# A nanobody against a DUF465 protein from Bergeyella porcorum

A lone phenylalanine stood out among the leucines, methionines and polar residues of a mostly helical site on the target, a DUF465 domain-containing protein from Bergeyella porcorum. All structures and effects below were computed, and none was confirmed by experiment.

Target sequence: MCDINTKFRLHQDKINTLRAHYPRFERIYTEYEMMEQQFSLLENSDETLALPDDFINAIALQISYLEDEIEDWLLEERD

Starting nanobody: QVQLQESGGGLVQAGSSLRLACAATGSLSSFDFLGWYRQAPGKQRGMVAIITSSDFTIYADSVKGRFTISRDNAKNTVYLQMNSLKPEDTATYYCHAAEIAEFFASPGVYQYWGQGTQVTVSS

Folding the sequences together gives this model.
């Protein structure tokens, strides 16, 4: 089982619709998926102690901002 | 082994602009994250800007609206355009690259740092 828990698993039909119709949302969601996957790989790496603390914190914070923006799209159905 | 070399630093007056460049000996397209960090004497190194492989950008709050990170994959170069410079921006600026390898069963992280370039902003 290679699935990772996602915050938006119950919204996948609407996400797929938004991705198909709104290029801005597609870019946001693609970046979210890539960063979340990369962050998970970082957490599993033996080399995480060598990374700057600010790097790790910046990535985690950006994931949170992307999640907030995705939530906005899911609630408002703009553009 | 990838090497990163910064350039473009210098001594400037407050309100001036500078453009830093970071040249890589290998392809930049293999890195998942490219970024700029800075360290002033007696302070911890801090993130300034990060650009992802899909050109998404992240900035420290203190530089938002003044600094812009970009890259040119054809030239294997990452840039930091710094506008409206303040004395508080005085620091050594470092280029950073990270690649998260998923080959084989174990993920690994590879990172590289430049040697740094000095930016001094006089009041």
């Amino acid at each position: 089982m290679c699935d990772i828990n996602t915050k938006f698993r119950l919204h996948q039909d609407k996400i797929n619709t938004l991705r198909a119709h709104y290029p801005r949302f597609e870019r946001i969601y693609t970046e979210y998926e890539m960063m979340e996957q990369q962050f998970s790989l970082l957490e599993n790496s033996d080399e995480t102690l060598a990374l700057p603390d600010d790097f790790i914190n910046a990535i985690a914070l950006q994931i949170s901002y992307l999640e907030d923006e995705i939530e906005d799209w899911l609630l408002e159905e703009r553009d | 082994q990838v090497q990163l070399q910064e350039s473009g630093g210098g001594l400037v007056q407050a309100g001036s602009s500078l453009r830093l460049a970071c040249a890589a000996t290998g392809s930049l397209s293999s890195f998942d994250f490219l970024g700029w960090y800075r360290q002033a004497p007696g302070k911890q190194r801090g993130m300034v800007a990060i650009i992802t492989s899909s050109d998404f950008t992240i900035y420290a709050d203190s530089v938002k609206g003044r600094f812009t990170i970009s890259r040119d994959n054809a030239k294997n170069t990452v840039y930091l355009q710094m506008n409206s410079l303040k004395p508080e921006d005085t620091a050594t600026y470092y280029c950073h690259a990270a690649e998260i390898a998923e080959f084989f069963a174990s993920p690994g992280v590879y990172q590289y740092w430049g040697q740094g370039t000095q930016v001094t902003v006089s009041s």

Numbering runs sequentially along each chain, without an antibody scheme. Each trial altered the template, meaning the best binder so far, and was compared with it.

## Trial 1: P to R at position 107, V to L at position 109

In CDR3, P107 grazed target S45, while V109 packed against target L42 and L51 and made a backbone hydrogen bond to E47. Together, the replacements were predicted to be detrimental to binding. No reliable pose emerged, and neither could be blamed alone.

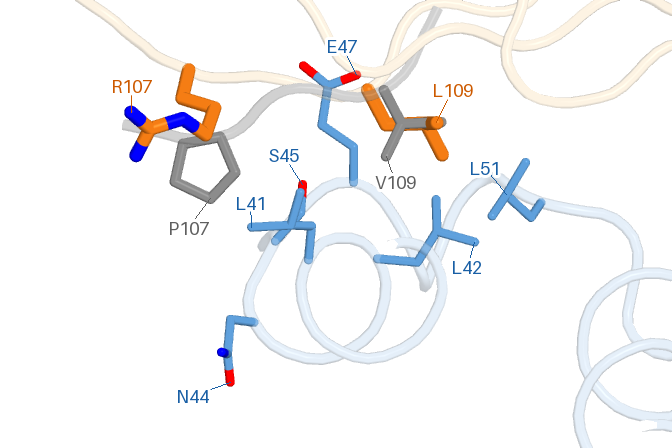
Positions 107 (P to R) and 109 (V to L) near L42, S45, E47 and L51, with old side chains gray, new ones orange and target residues blue. These views use one predicted model apiece and draw its polar contacts as dashes; some don't hold up in repeat predictions, and the text doesn't count them.

## Trial 2: T to K at position 52

T52 in CDR2 hydrogen-bonded to target E31. With lysine, the binder was expected to bind more tightly, and it became the template. K52 formed a salt bridge with E31, packed against target M35 and hydrogen-bonded to Q38, which lost its bond to binder D32. A long, positive side chain probably suited this acidic spot beside a methionine.

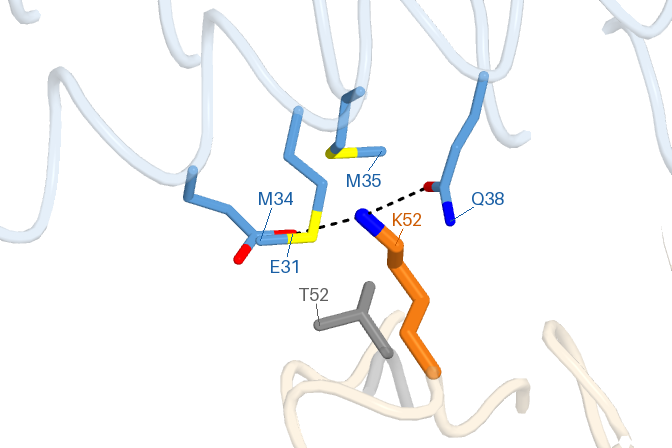
T to K at position 52, with target E31, M35 and Q38.

## Trial 3: F to Y at position 33

F33 in CDR1 lay against target Q38, L42, F55 and I59. Predicted binding after the replacement was weaker. Y33 hydrogen-bonded to Q38, but both it and binder V109 lost touch with L42. The hydroxyl may have fitted poorly in this largely nonpolar patch.

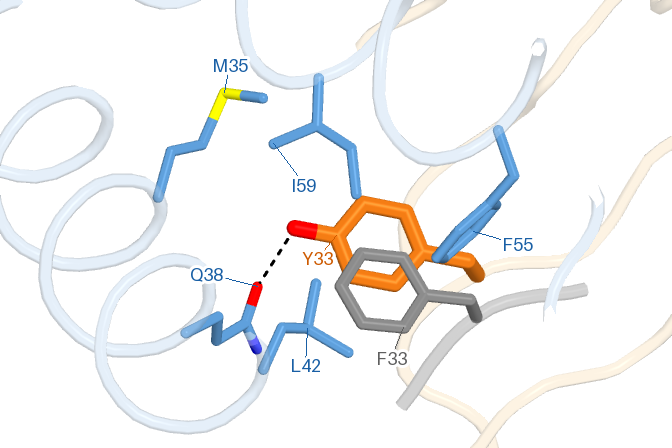
F to Y at position 33, with target Q38, L42, F55 and I59.

## Trial 4: K to I at position 52, E to L at position 102

K52 engaged target E31, M35 and Q38, while E102 in CDR3 brushed L41. The modelled hold on the target became far looser, with no dependable pose. Isoleucine cannot form a salt bridge, a plausible cost, though L102 may also have contributed.

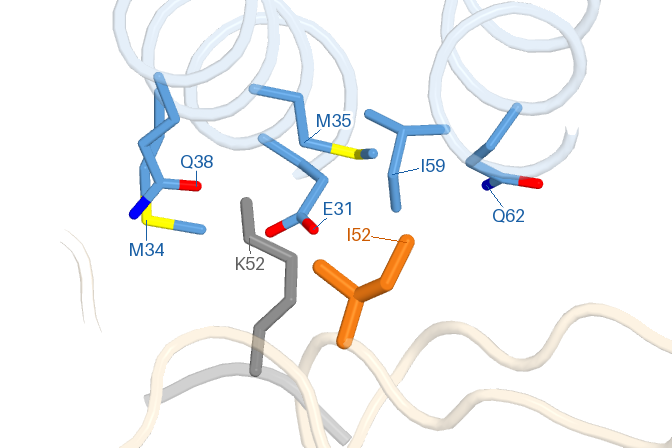
K to I at position 52, with target E31, M35 and Q38.

## Trial 5: G to R at position 108

G108 in CDR3 only skimmed target S45. Arginine was predicted to benefit binding and joined the template. It found no consistent partner, but binder Y37 gained packing against target F55, and V109 against L51. The benefit may have been indirect, since replacing glycine restricts a loop's flexibility.

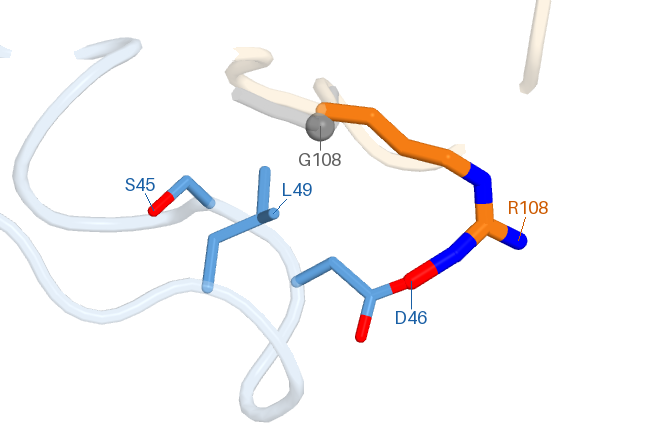
G to R at position 108, with target S45, D46 and L49.

## Trial 6: R to Y at position 108

R108 had no lasting contact with the target. With tyrosine, the binder was expected to bind about as tightly, and arginine stayed. Y108 grazed target S45 and D46, while binder Y37 and E102 lost their packing. Positive charge seemed unnecessary here.

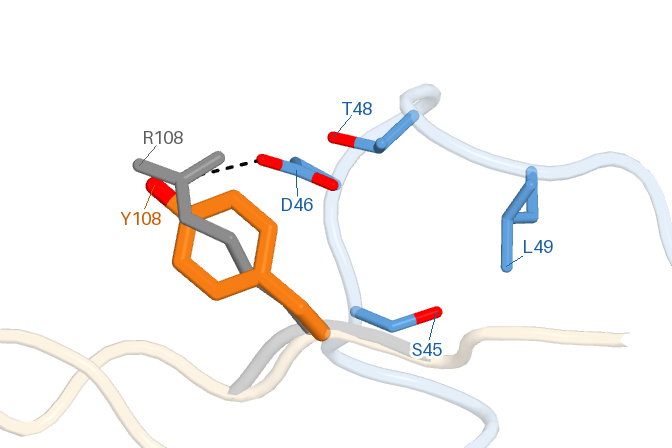
R to Y at position 108, with target S45 and D46.

## Trial 7: F to G at position 56

F56 in CDR2 covered target E31, M35, Q62 and L66. Computed binding after the replacement was far weaker. Glycine scarcely reached E31, and binder K52 lost its bond to Q38. The ring had probably both buried surface and supported its neighbours.

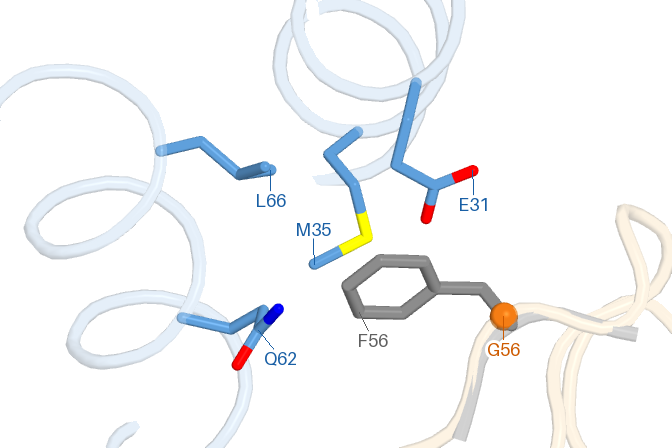
F to G at position 56, with target E31, M35, Q62 and L66.

## Trial 8: I to V at position 100

I100 in CDR3 rested on target Q38, L41 and L42. The predicted hold was neither tighter nor looser, so isoleucine remained. Valine lost Q38 but kept the leucines, which were perhaps the more useful partners.

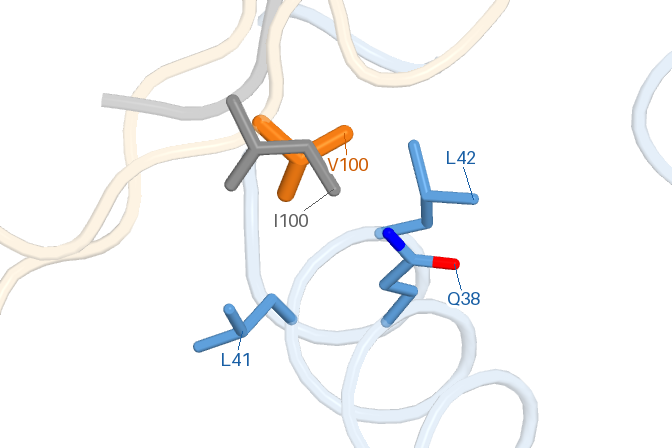
I to V at position 100, with target Q38, L41 and L42.

## Trial 9: D to L at position 32, F to Y at position 33

In CDR1, D32 brushed target Q38, and F33 packed against Q38, L42, F55 and I59. The pair was predicted to be highly detrimental, leaving the pose uncertain. Tyrosine had already been unfavourable in an earlier template, and leucine may have added to that.

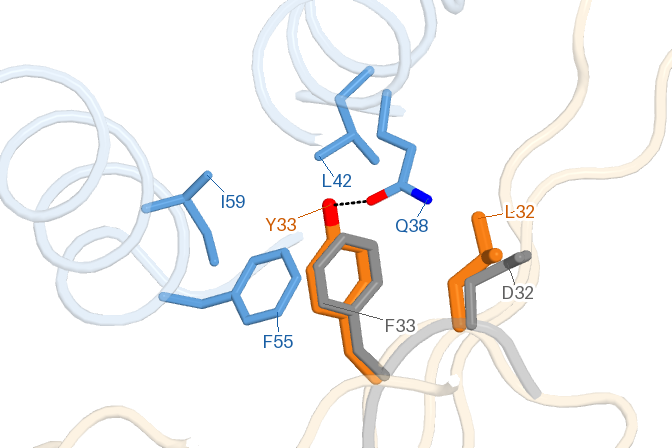
Positions 32 (D to L) and 33 (F to Y), with target Q38, L42, F55 and I59.

## Trial 10: S to H at position 54, A to Y at position 98

S54 in CDR2 hydrogen-bonded to target E31 and packed against M34, while A98 in CDR3 just reached F55. After both replacements, the binder was expected to bind far less tightly. It could not be placed with confidence, and either new ring might have crowded the interface.

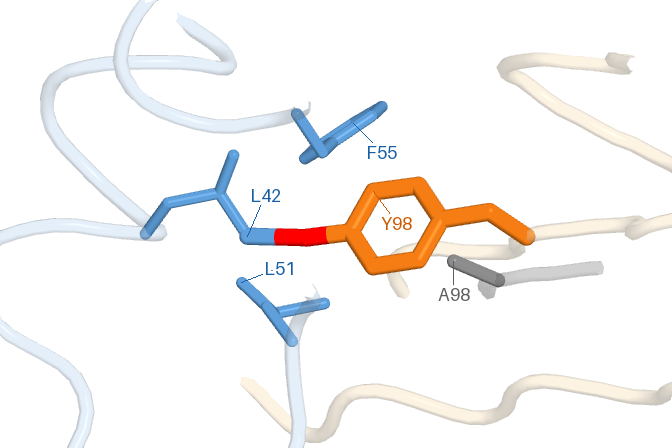
A to Y at position 98, with target L42, L51 and F55.

## Trial 11: R to Q at position 108

R108 lacked a regular partner on the target. Predicted binding with glutamine was about the same, and the template stood. Q108 lightly touched target S45 and E47. Three unlike side chains had now fared similarly, suggesting that what mattered was replacing glycine.

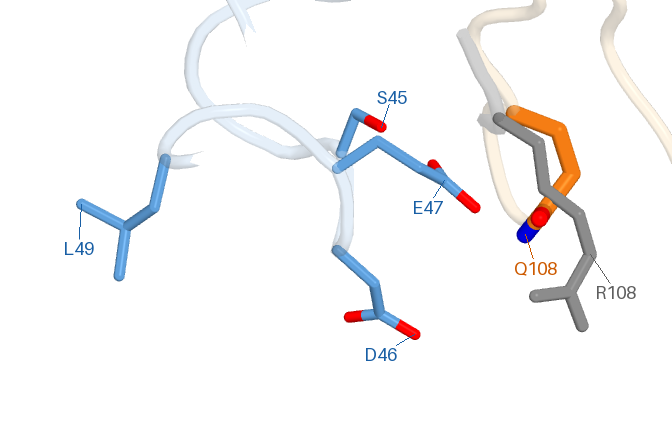
R to Q at position 108, with target S45 and E47.

## Trial 12: S to K at position 54

S54 met target E31 through its hydroxyl and also touched M34. With lysine, the modelled hold was looser. K54 settled on no partner, and binder K52 lost its salt bridge to E31. Gains elsewhere, including binder F33 against target M35, did not compensate. The second lysine apparently disrupted the arrangement around the glutamate.

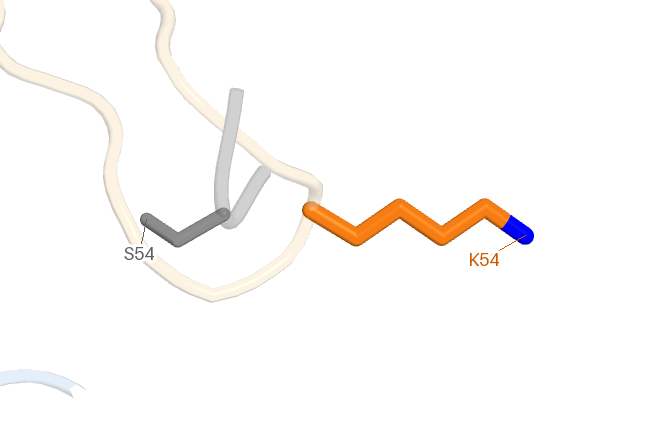
S to K at position 54, with the old binder laid onto the new pose and no target residue close enough to draw.

## Trial 13: P to A at position 107

P107 now lay against target L41 and N44. Alanine was predicted to be neutral for binding and was not adopted. It kept L41 but lost N44, while binder Y37 gained contact with target D54. The proline ring seemed dispensable.

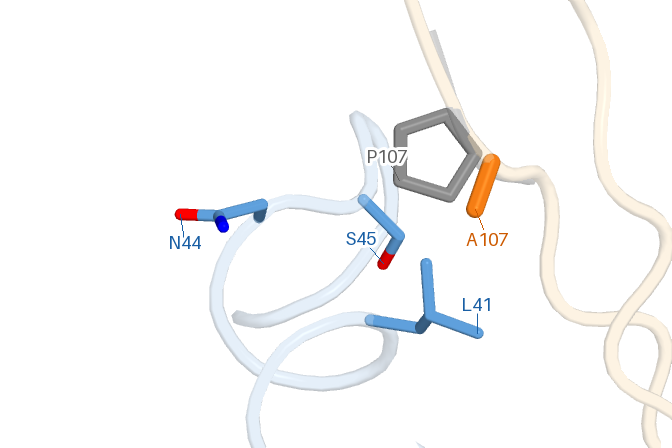
P to A at position 107, with target L41, N44 and S45.

## Trial 14: Q to Y at position 111

Q111 in CDR3 hydrogen-bonded to the backbone of target A50 and packed against L51. With tyrosine, the binder was expected to bind far less tightly. Yet Y111 kept those interactions and added packing on A50, so the contacts did not explain the result.

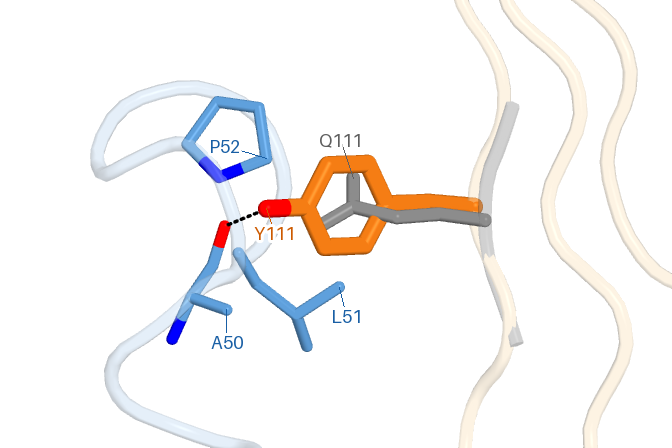
Q to Y at position 111, with target A50, L51 and P52.

## Trial 15: F to G at position 56, V to I at position 109

F56 spanned target E31, M35, Q62 and L66, and V109 touched L42 and L51. Computed binding after both replacements was far weaker. I109 added contacts with target S45 and E47, but G56 again left its patch bare. Judging from trial 7, losing the ring could account for the drop.

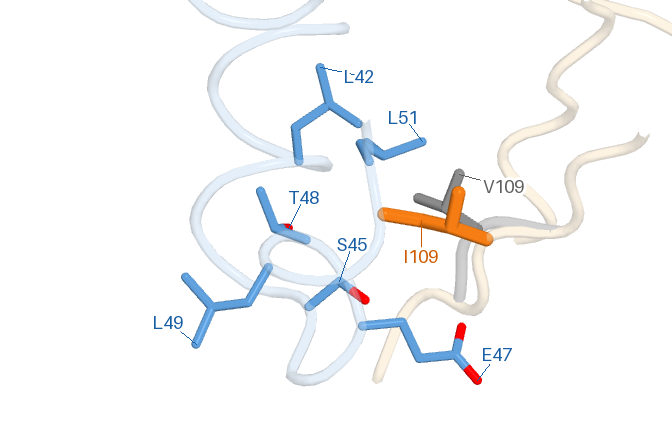
V to I at position 109, with target L42, S45, E47 and L51.

## Trial 16: S to M at position 54, Q to K at position 111

S54 hydrogen-bonded to target E31, and Q111 to the backbone of target A50. The predicted hold was far looser, and no trustworthy pose was found. Methionine lacks serine's hydroxyl and lysine lacks glutamine's amide, so either could have been responsible.

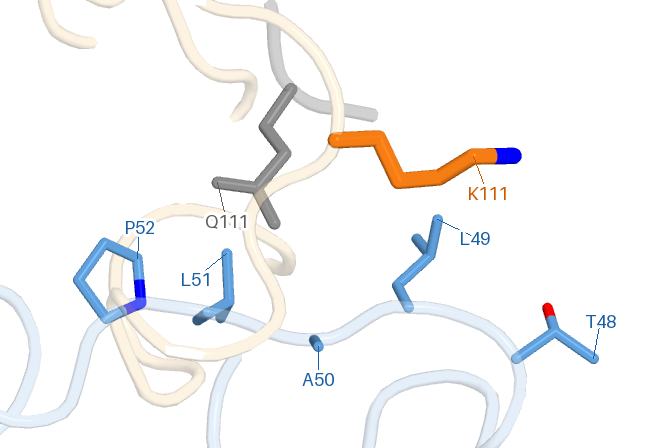
Q to K at position 111 near target A50, L51 and P52, with the variant laid onto the earlier design's pose.

## Trial 17: I to V at position 100, Q to N at position 111

I100 contacted target Q38, L41 and L42, while Q111 engaged A50 and L51. These replacements were predicted to be strongly detrimental. V100 retained only L41, and N111 lost the backbone hydrogen bond. Since valine alone had been neutral, asparagine's shorter reach was the likelier cause.

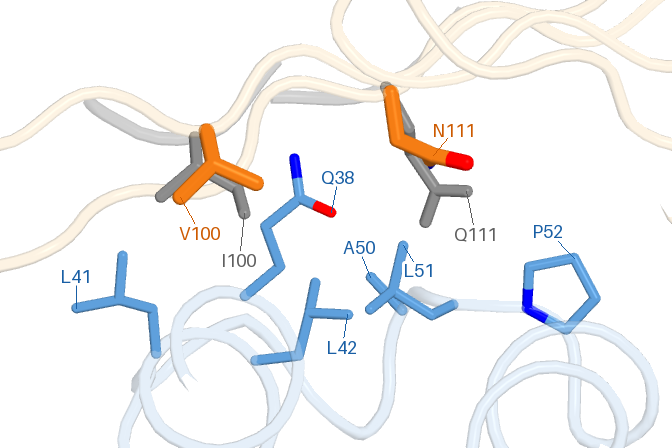
Positions 100 (I to V) and 111 (Q to N), with target L41, L42, A50 and L51.

## Trial 18: S to T at position 54, A to V at position 98

S54 contacted target E31 and M34, and A98 hardly touched F55. Following both replacements, the binder was expected to bind more tightly, and it became the template. T54 preserved serine's interactions, while V98 packed against target F55 and binder Y37 lost that contact. Modest added bulk may have improved the fit, but the credit could not be divided.

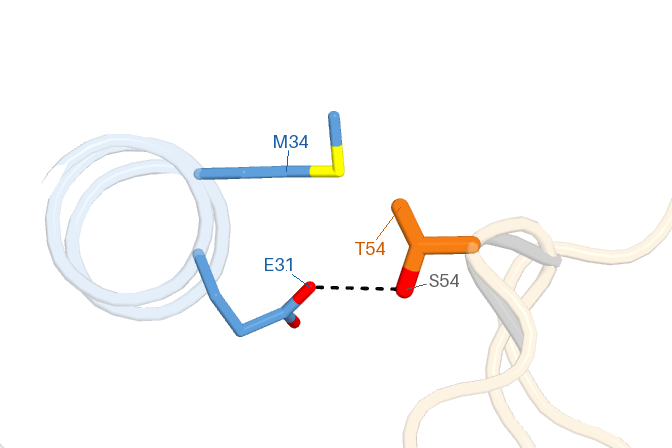
S to T at position 54, with target E31 and M34.

## Trial 19: D to S at position 32

D32 in CDR1 made only glancing contact with target Q38. Predicted binding with serine was weaker, so aspartate stayed. S32 touched Q38 just as lightly, leaving the difference unexplained.

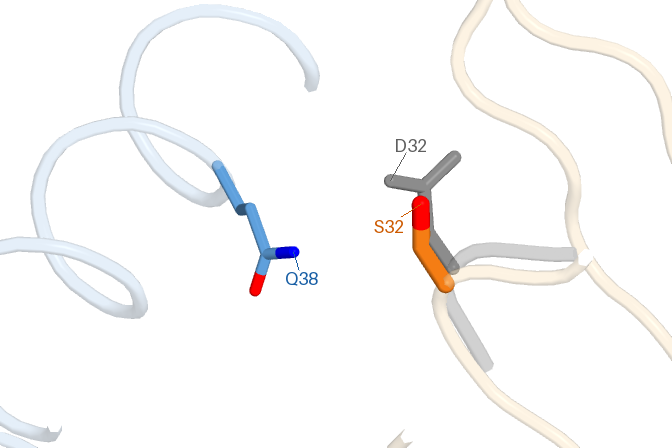
D to S at position 32, with target Q38.

## The resulting design

The best design, from trial 18, carried K52, T54, V98 and R108 and was predicted to bind far better than the starting nanobody. In its confidently modelled interface, R108 did form a salt bridge with target E47.

Final sequence: QVQLQESGGGLVQAGSSLRLACAATGSLSSFDFLGWYRQAPGKQRGMVAIIKSTDFTIYADSVKGRFTISRDNAKNTVYLQMNSLKPEDTATYYCHAVEIAEFFASPRVYQYWGQGTQVTVSS

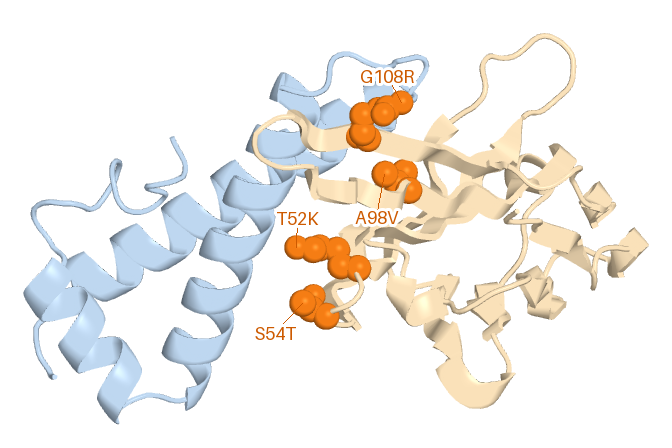
The final complex, with the target pale blue, the binder pale orange and side chains differing from the start as orange spheres.

## What this target wants from a binder

Around target E31, the predictions favour lysine at binder position 52, a small hydroxyl-bearing residue at 54, and phenylalanine at 56 reaching toward M35, Q62 and L66. Over target F55, L41 and L42, they favour nonpolar packing from phenylalanine at 33 and isoleucine or valine at 100. Valine at 98 also fitted, though it was only tested alongside T54.

They favour keeping aspartate at 32 and glutamine at 111, which reaches the backbone of target A50. Position 108 accepted varied side chains in place of glycine. The predictions argue against tyrosine at 33 or 111, lysine at 54 and glycine at 56, even where a replacement brought new contacts.